Client: My target is an FHA domain-containing protein: MPPGTISVQSTVGGVSGRPEQGNVIEFGRNLRQVDVGVGPDDLRISRVHGTLTYHRAGWELSNTGTVPIRLPEARLLFPREEPFPLYTGYTPMFIRGSHQREHLLEVYVTGDDGDVRAPRHEHVTDVAPPWPLRPEEKLVLVALGQSYLFHERWPQPWTWKETATLLATVQPEAGWTDRVVAELVGRVRAKLSDEKYARACGRLPVPGLTRDQLTEPIGNMLNHNLIQELIQSSTLVPRDLDLLD

The starting design is a 71-residue minibinder: SRQLRRIVRILDPGSEDDFRLALKLVTAPAKRIFFRRTGIPDPRFLREEFEAILARETDEFLRLWREKAAQ

How does it sit?

Consultant: Its first helix lies against target T165 and T169. Its second runs from target W158 and E162 across to F150 and D245, and the following loop reaches target H151. All structures and outcomes here come from computer models, not measurements. Each trial is compared with the best design so far, the reference.

Client: Binder L25, in the second helix, rests against target W158, T165 and L166. How would you characterise the impact of L25→W on the bound state?

Consultant: It is predicted to be destabilised. No reliable binding arrangement emerges, perhaps because tryptophan is too bulky for this space.

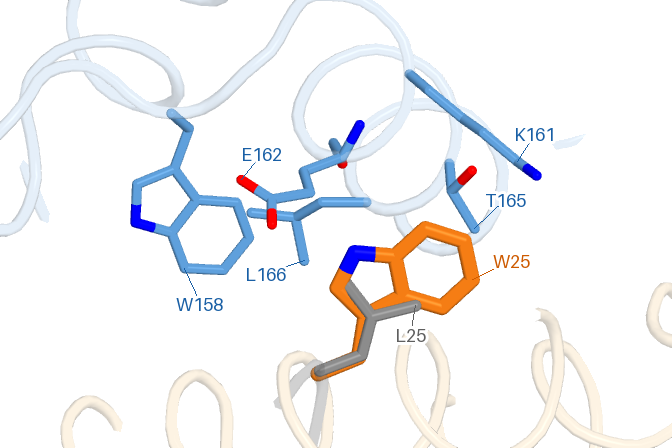
L25→W is overlaid on the reference pose, with the old side chain gray, the new one orange, and target W158, T165 and L166 blue. The close-ups each come from a single predicted structure, whose polar contacts are dashed; some don't hold up in repeat predictions, and the text doesn't count them.

Client: Binder I10, in the first helix, touches target T165. Is I10→H something I'd regret ordering, binding-wise?

Consultant: Not really; predicted binding is about the same. Histidine meets target A168 and T169 instead, which may offset binder L21 losing target K161 and binder L25 losing target T165. The reference stays.

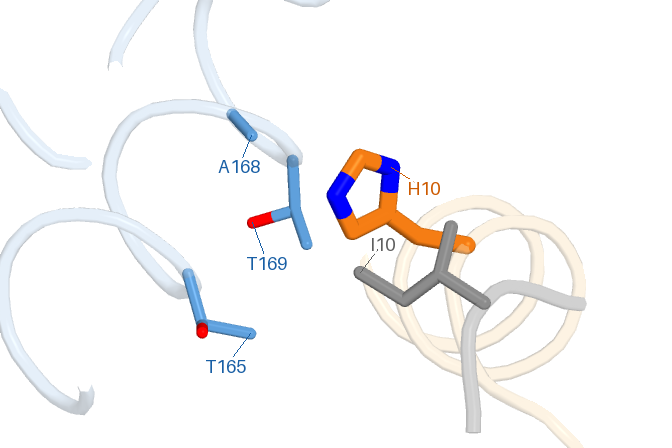
I10→H is shown beside target T165, A168 and T169.

Client: Binder K24 lies against target W158 and forms a salt bridge with E162, next to the patch under binder L25. Is K24→G with L25→F predicted to bind less well than the reference?

Consultant: Yes, weaker binding is predicted, and the variant cannot be placed with confidence. Glycine gives up the salt bridge and may loosen the helix, while phenylalanine may crowd the interface. This trial cannot separate those effects.

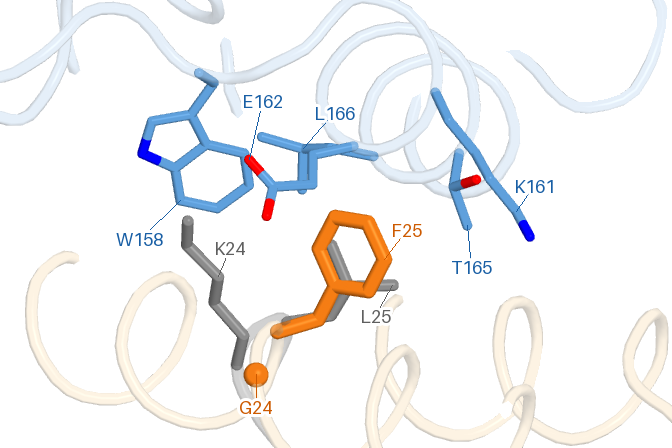
K24→G and L25→F are overlaid on the reference pose near target W158, E162, T165 and L166.

Client: Binder R6, in the first helix, touches target T169 and hydrogen-bonds to its backbone; binder I40, in the loop, has no consistent partner. Would R6→K with I40→V hurt how this binder sticks?

Consultant: No, little effect is predicted. Lysine keeps both interactions, so it seems an adequate stand-in. The binder shifts, bringing its V40 to target M1, its F35 to target V116 and its F45 to target S7 and S16. These added contacts bring no net advantage, and neither substitution is kept.

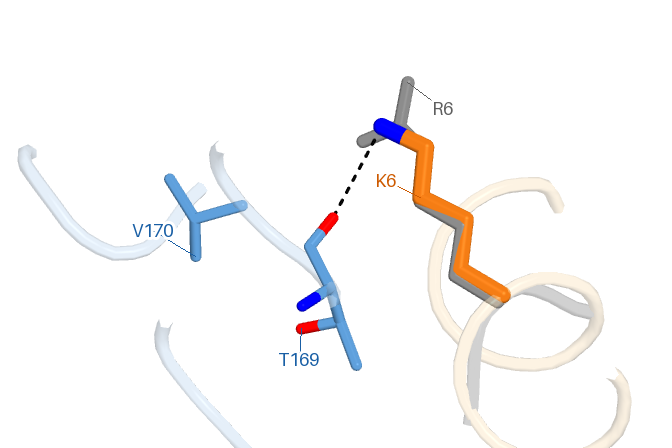
R6→K is shown in the variant's pose with target T169 and V170.

Client: Binder R36, in the second helix, forms a salt bridge with target D245. Is predicted binding worse or better with R36→N?

Consultant: Neither; it is essentially unchanged in the model. Asparagine hydrogen-bonds to the same aspartate, suggesting that a neutral polar partner suffices. The reference keeps arginine.

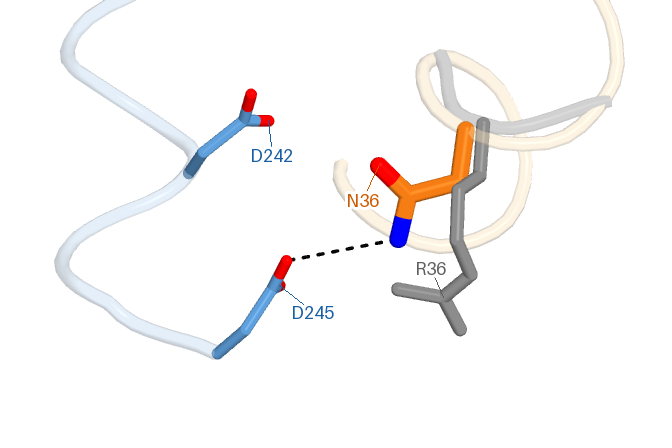
R36→N is shown in the variant's pose with target D242 and D245.

Client: One turn earlier, binder R32 lies against target L244 and D245, hydrogen-bonding to the former's backbone and pairing with the latter's charge. Judge the R32→E variant: does binding drop?

Consultant: Yes, predicted binding drops sharply, with no dependable pose. Glutamate cannot donate that hydrogen bond, and target D245 probably repels it.

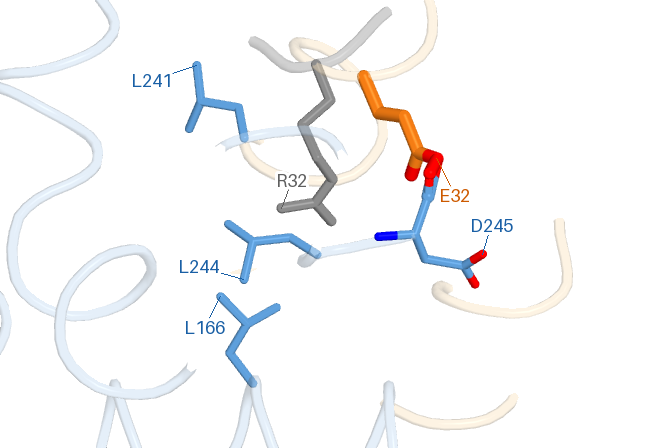
R32→E is shown with target L166, L241, L244 and D245.

Client: Back at binder K24, which contacts target W158 and E162, how would you characterise the impact of K24→W?

Consultant: The modelled bound state is destabilised, and its geometry is uncertain. Losing the salt bridge to target E162 is a plausible cause, shared with the earlier glycine variant.

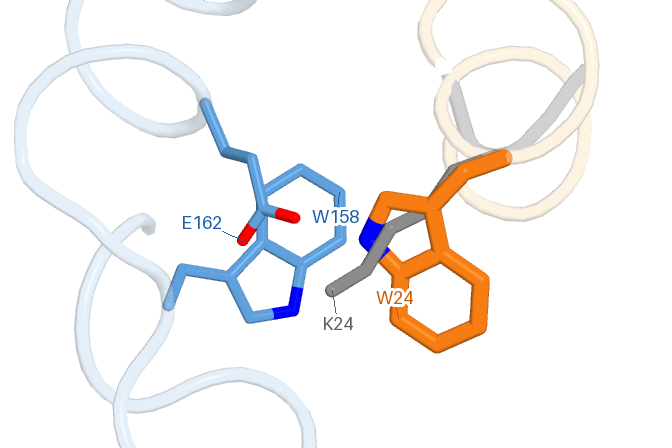
K24→W is overlaid on the reference pose beside target W158 and E162.

Client: And binder R32, the partner of target L244 and D245: would I regret ordering R32→D?

Consultant: Probably; binding is predicted to get much worse, and no convincing placement appears. Both acidic replacements fare badly, which points to charge more than side-chain length.

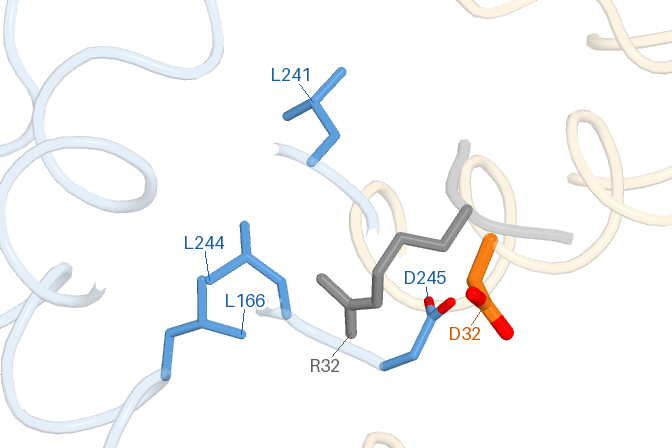
R32→D is overlaid on the reference pose near target L241, L244 and D245.

Client: Binder L25 sits against target W158, T165 and L166. Is the L25→V variant expected to bind less well than the reference?

Consultant: No; better binding is expected. Valine keeps target T165 and L166 but leaves W158, and the binder shifts so that its P41 meets target H151. A smaller hydrophobic side chain may let the helix settle more comfortably, consistent with the setbacks for the aromatic variants. This becomes the reference.

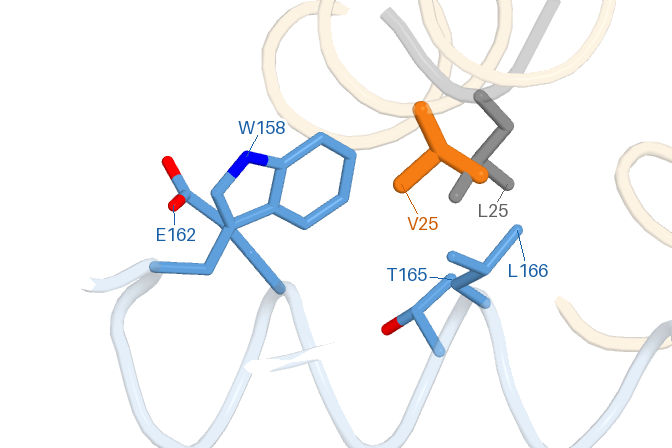
L25→V is shown with target W158, E162, T165 and L166.

Client: Binder V25 now touches target T165 and L166, while binder F45, in the loop, grazes target E102 and H103. Would V25→A with F45→L hurt?

Consultant: Yes, it's predicted to hurt badly, leaving no trustworthy pose. Alanine may be too small to cover its patch, but losing the loop's aromatic ring could also matter.

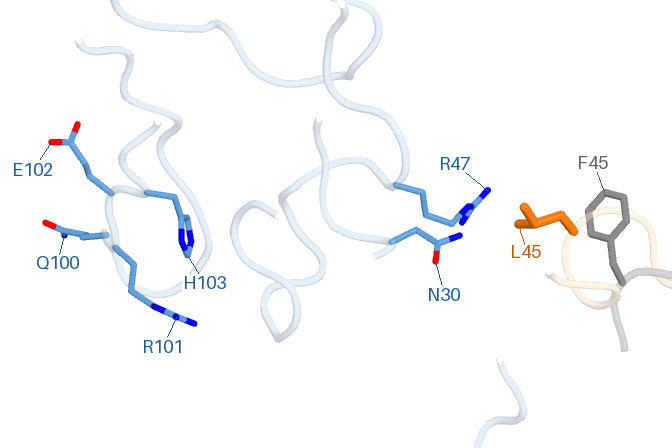
F45→L is shown near target Q100, R101, E102 and H103.

Client: Binder K31, in the second helix, leans on target F150 and forms a salt bridge with E152. Is modelled binding worse or better with K31→Y?

Consultant: Worse, by prediction. Tyrosine keeps target F150 but loses the salt bridge. As the binder shifts, its R32 gains target F150 and L241, while its A28 loses target L166 and its P41 loses target F150. The gains apparently fail to repay those losses.

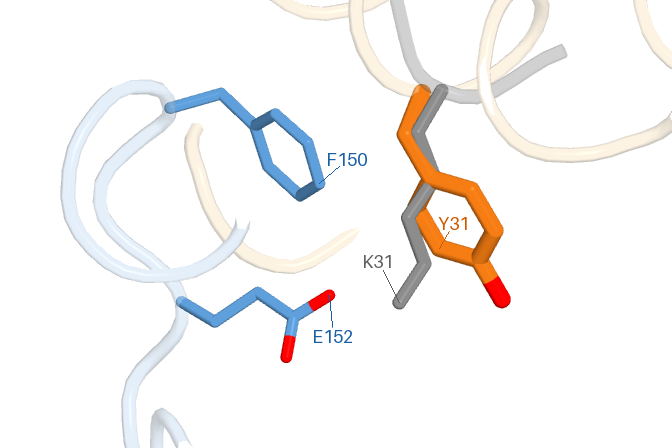
K31→Y is shown in the variant's pose with target F150 and E152.

Client: In the reference, binder F35 in the second helix has no lasting contact, and binder D42 in the loop only brushes target F94, F150 and H151. Judge F35→Y with D42→N: does binding drop?

Consultant: No, predicted binding climbs. Tyrosine settles against target P238 and L241, and asparagine touches target H151 and hydrogen-bonds to its backbone. The pose changes, bringing binder F45 onto target Q9 and Y108. Better packing, the new bond or removing a negative charge near target E152 could each help, so neither substitution gets sole credit. Both enter the reference.

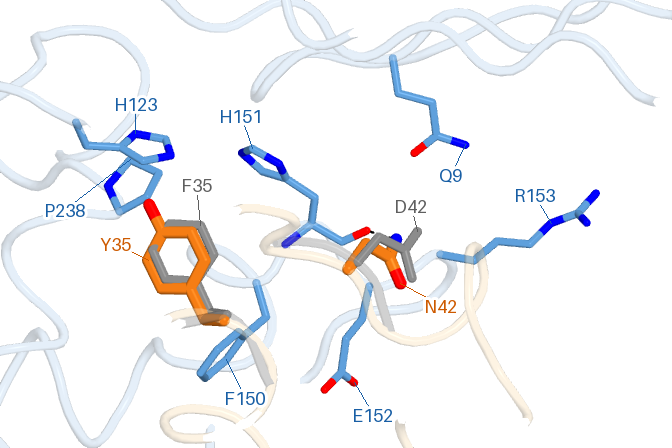
F35→Y and D42→N are shown in the variant's pose with target F150, H151, E152 and P238.

Client: Binder L21, in the second helix, nestles against target K161, E162 and T165. What does L21→N do to the bound state?

Consultant: It is predicted to be strongly destabilised, with no well-defined arrangement. Those polar target residues also present hydrocarbon surfaces, which leucine probably covers better than asparagine can.

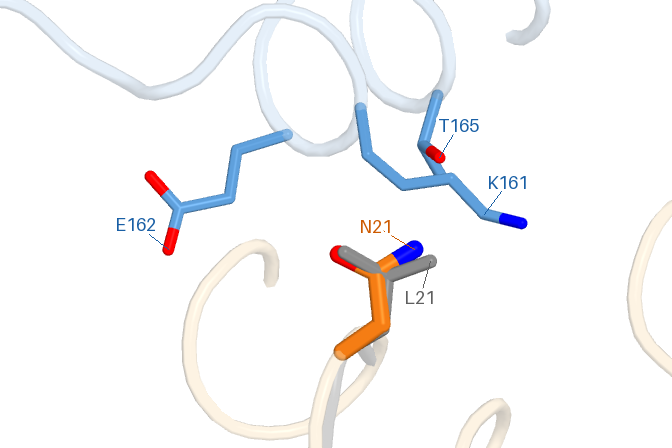
L21→N is overlaid on the reference pose beside target K161, E162 and T165.

Client: Binder N42 hydrogen-bonds to the backbone of target H151. Is N42→E an order I'd regret?

Consultant: Probably; computed binding gets worse. Glutamate only skims target F150, H151 and E152, and the bond disappears. Binder R44 also loses target R153, and binder F45 loses target Y108. Aspartate made similarly faint contact, so this spot seems to prefer a neutral amide to an acid.

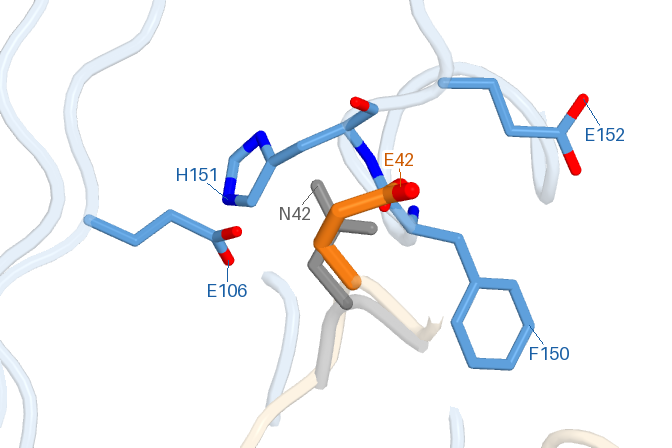
N42→E is shown in the variant's pose with target E106, F150, H151 and E152.

Client: Binder A28, midway along the second helix, touches target L166. Is weaker binding predicted with A28→S?

Consultant: No; much better binding is predicted. Serine keeps target L166, adds W158 and hydrogen-bonds to Q146. Binder Y35 gains target F150, although binder R44 loses target R153. The small hydroxyl probably supplies a polar partner without crowding the interface. This becomes the reference.

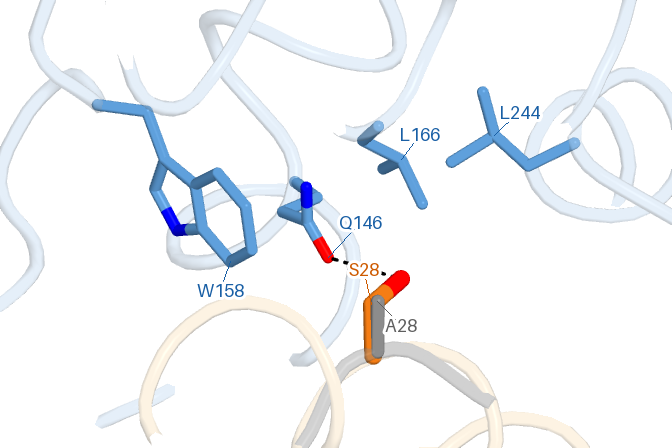
A28→S is shown in the variant's pose with target Q146, W158, L166 and L244.

Client: Binder Y35 now lies against target F150, P238 and L241. Would Y35→L hurt how the binder sticks?

Consultant: Yes, it's predicted to hurt a great deal. Leucine retains only target F150, the pose moves, and binder F45 loses target E106. Tyrosine's longer reach seems important for spanning this patch.

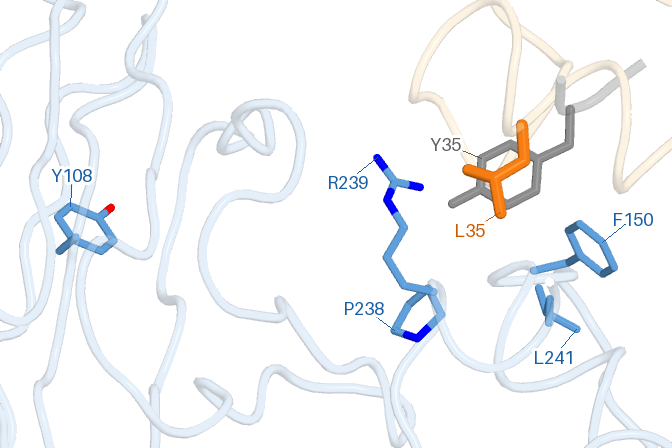
Y35→L is shown with target Y108, F150, P238 and L241.

Client: Which design comes out best overall?

Consultant: The one carrying L25→V, A28→S, F35→Y and D42→N. It is predicted to bind far better than the start, with a confidently modelled interface: SRQLRRIVRILDPGSEDDFRLALKVVTSPAKRIFYRRTGIPNPRFLREEFEAILARETDEFLRLWREKAAQ

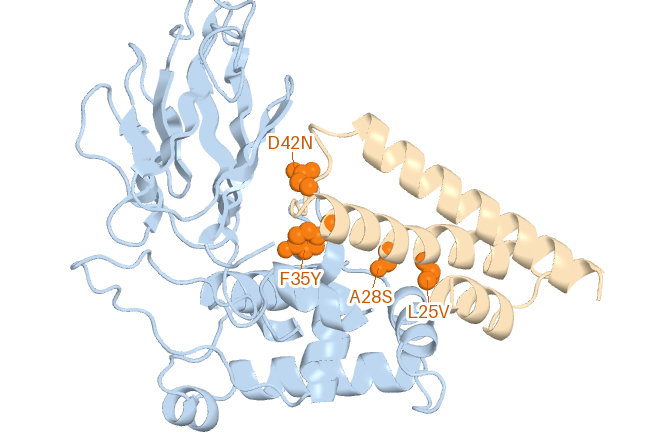
The final complex shows the target in pale blue and the binder in pale orange, with side chains changed from the start as orange spheres.

Client: So what does this target want from a binder?

Consultant: The predictions favor an interface carried by the binder's second helix, with closely matched side-chain sizes. That means leucine at 21 and compact valine at 25 around target T165, serine at 28 bonding to target Q146, and tyrosine at 35 spanning target F150, P238 and L241.

They also favor positive charges at binder 24, 31 and especially 32, facing target E162, E152 and D245 respectively, and asparagine at loop position 42 for the backbone of target H151. Binder positions 6, 10, 36 and 40 appear to tolerate the substitutions tried.

On the binder, they argue against acids at 32 or 42, aromatic replacements at 24, 25 or 31, asparagine at 21 and leucine at 35. Glycine at 24, alanine at 25 and leucine at 45 are suspect too, though they, like phenylalanine at 25, appear only alongside another substitution.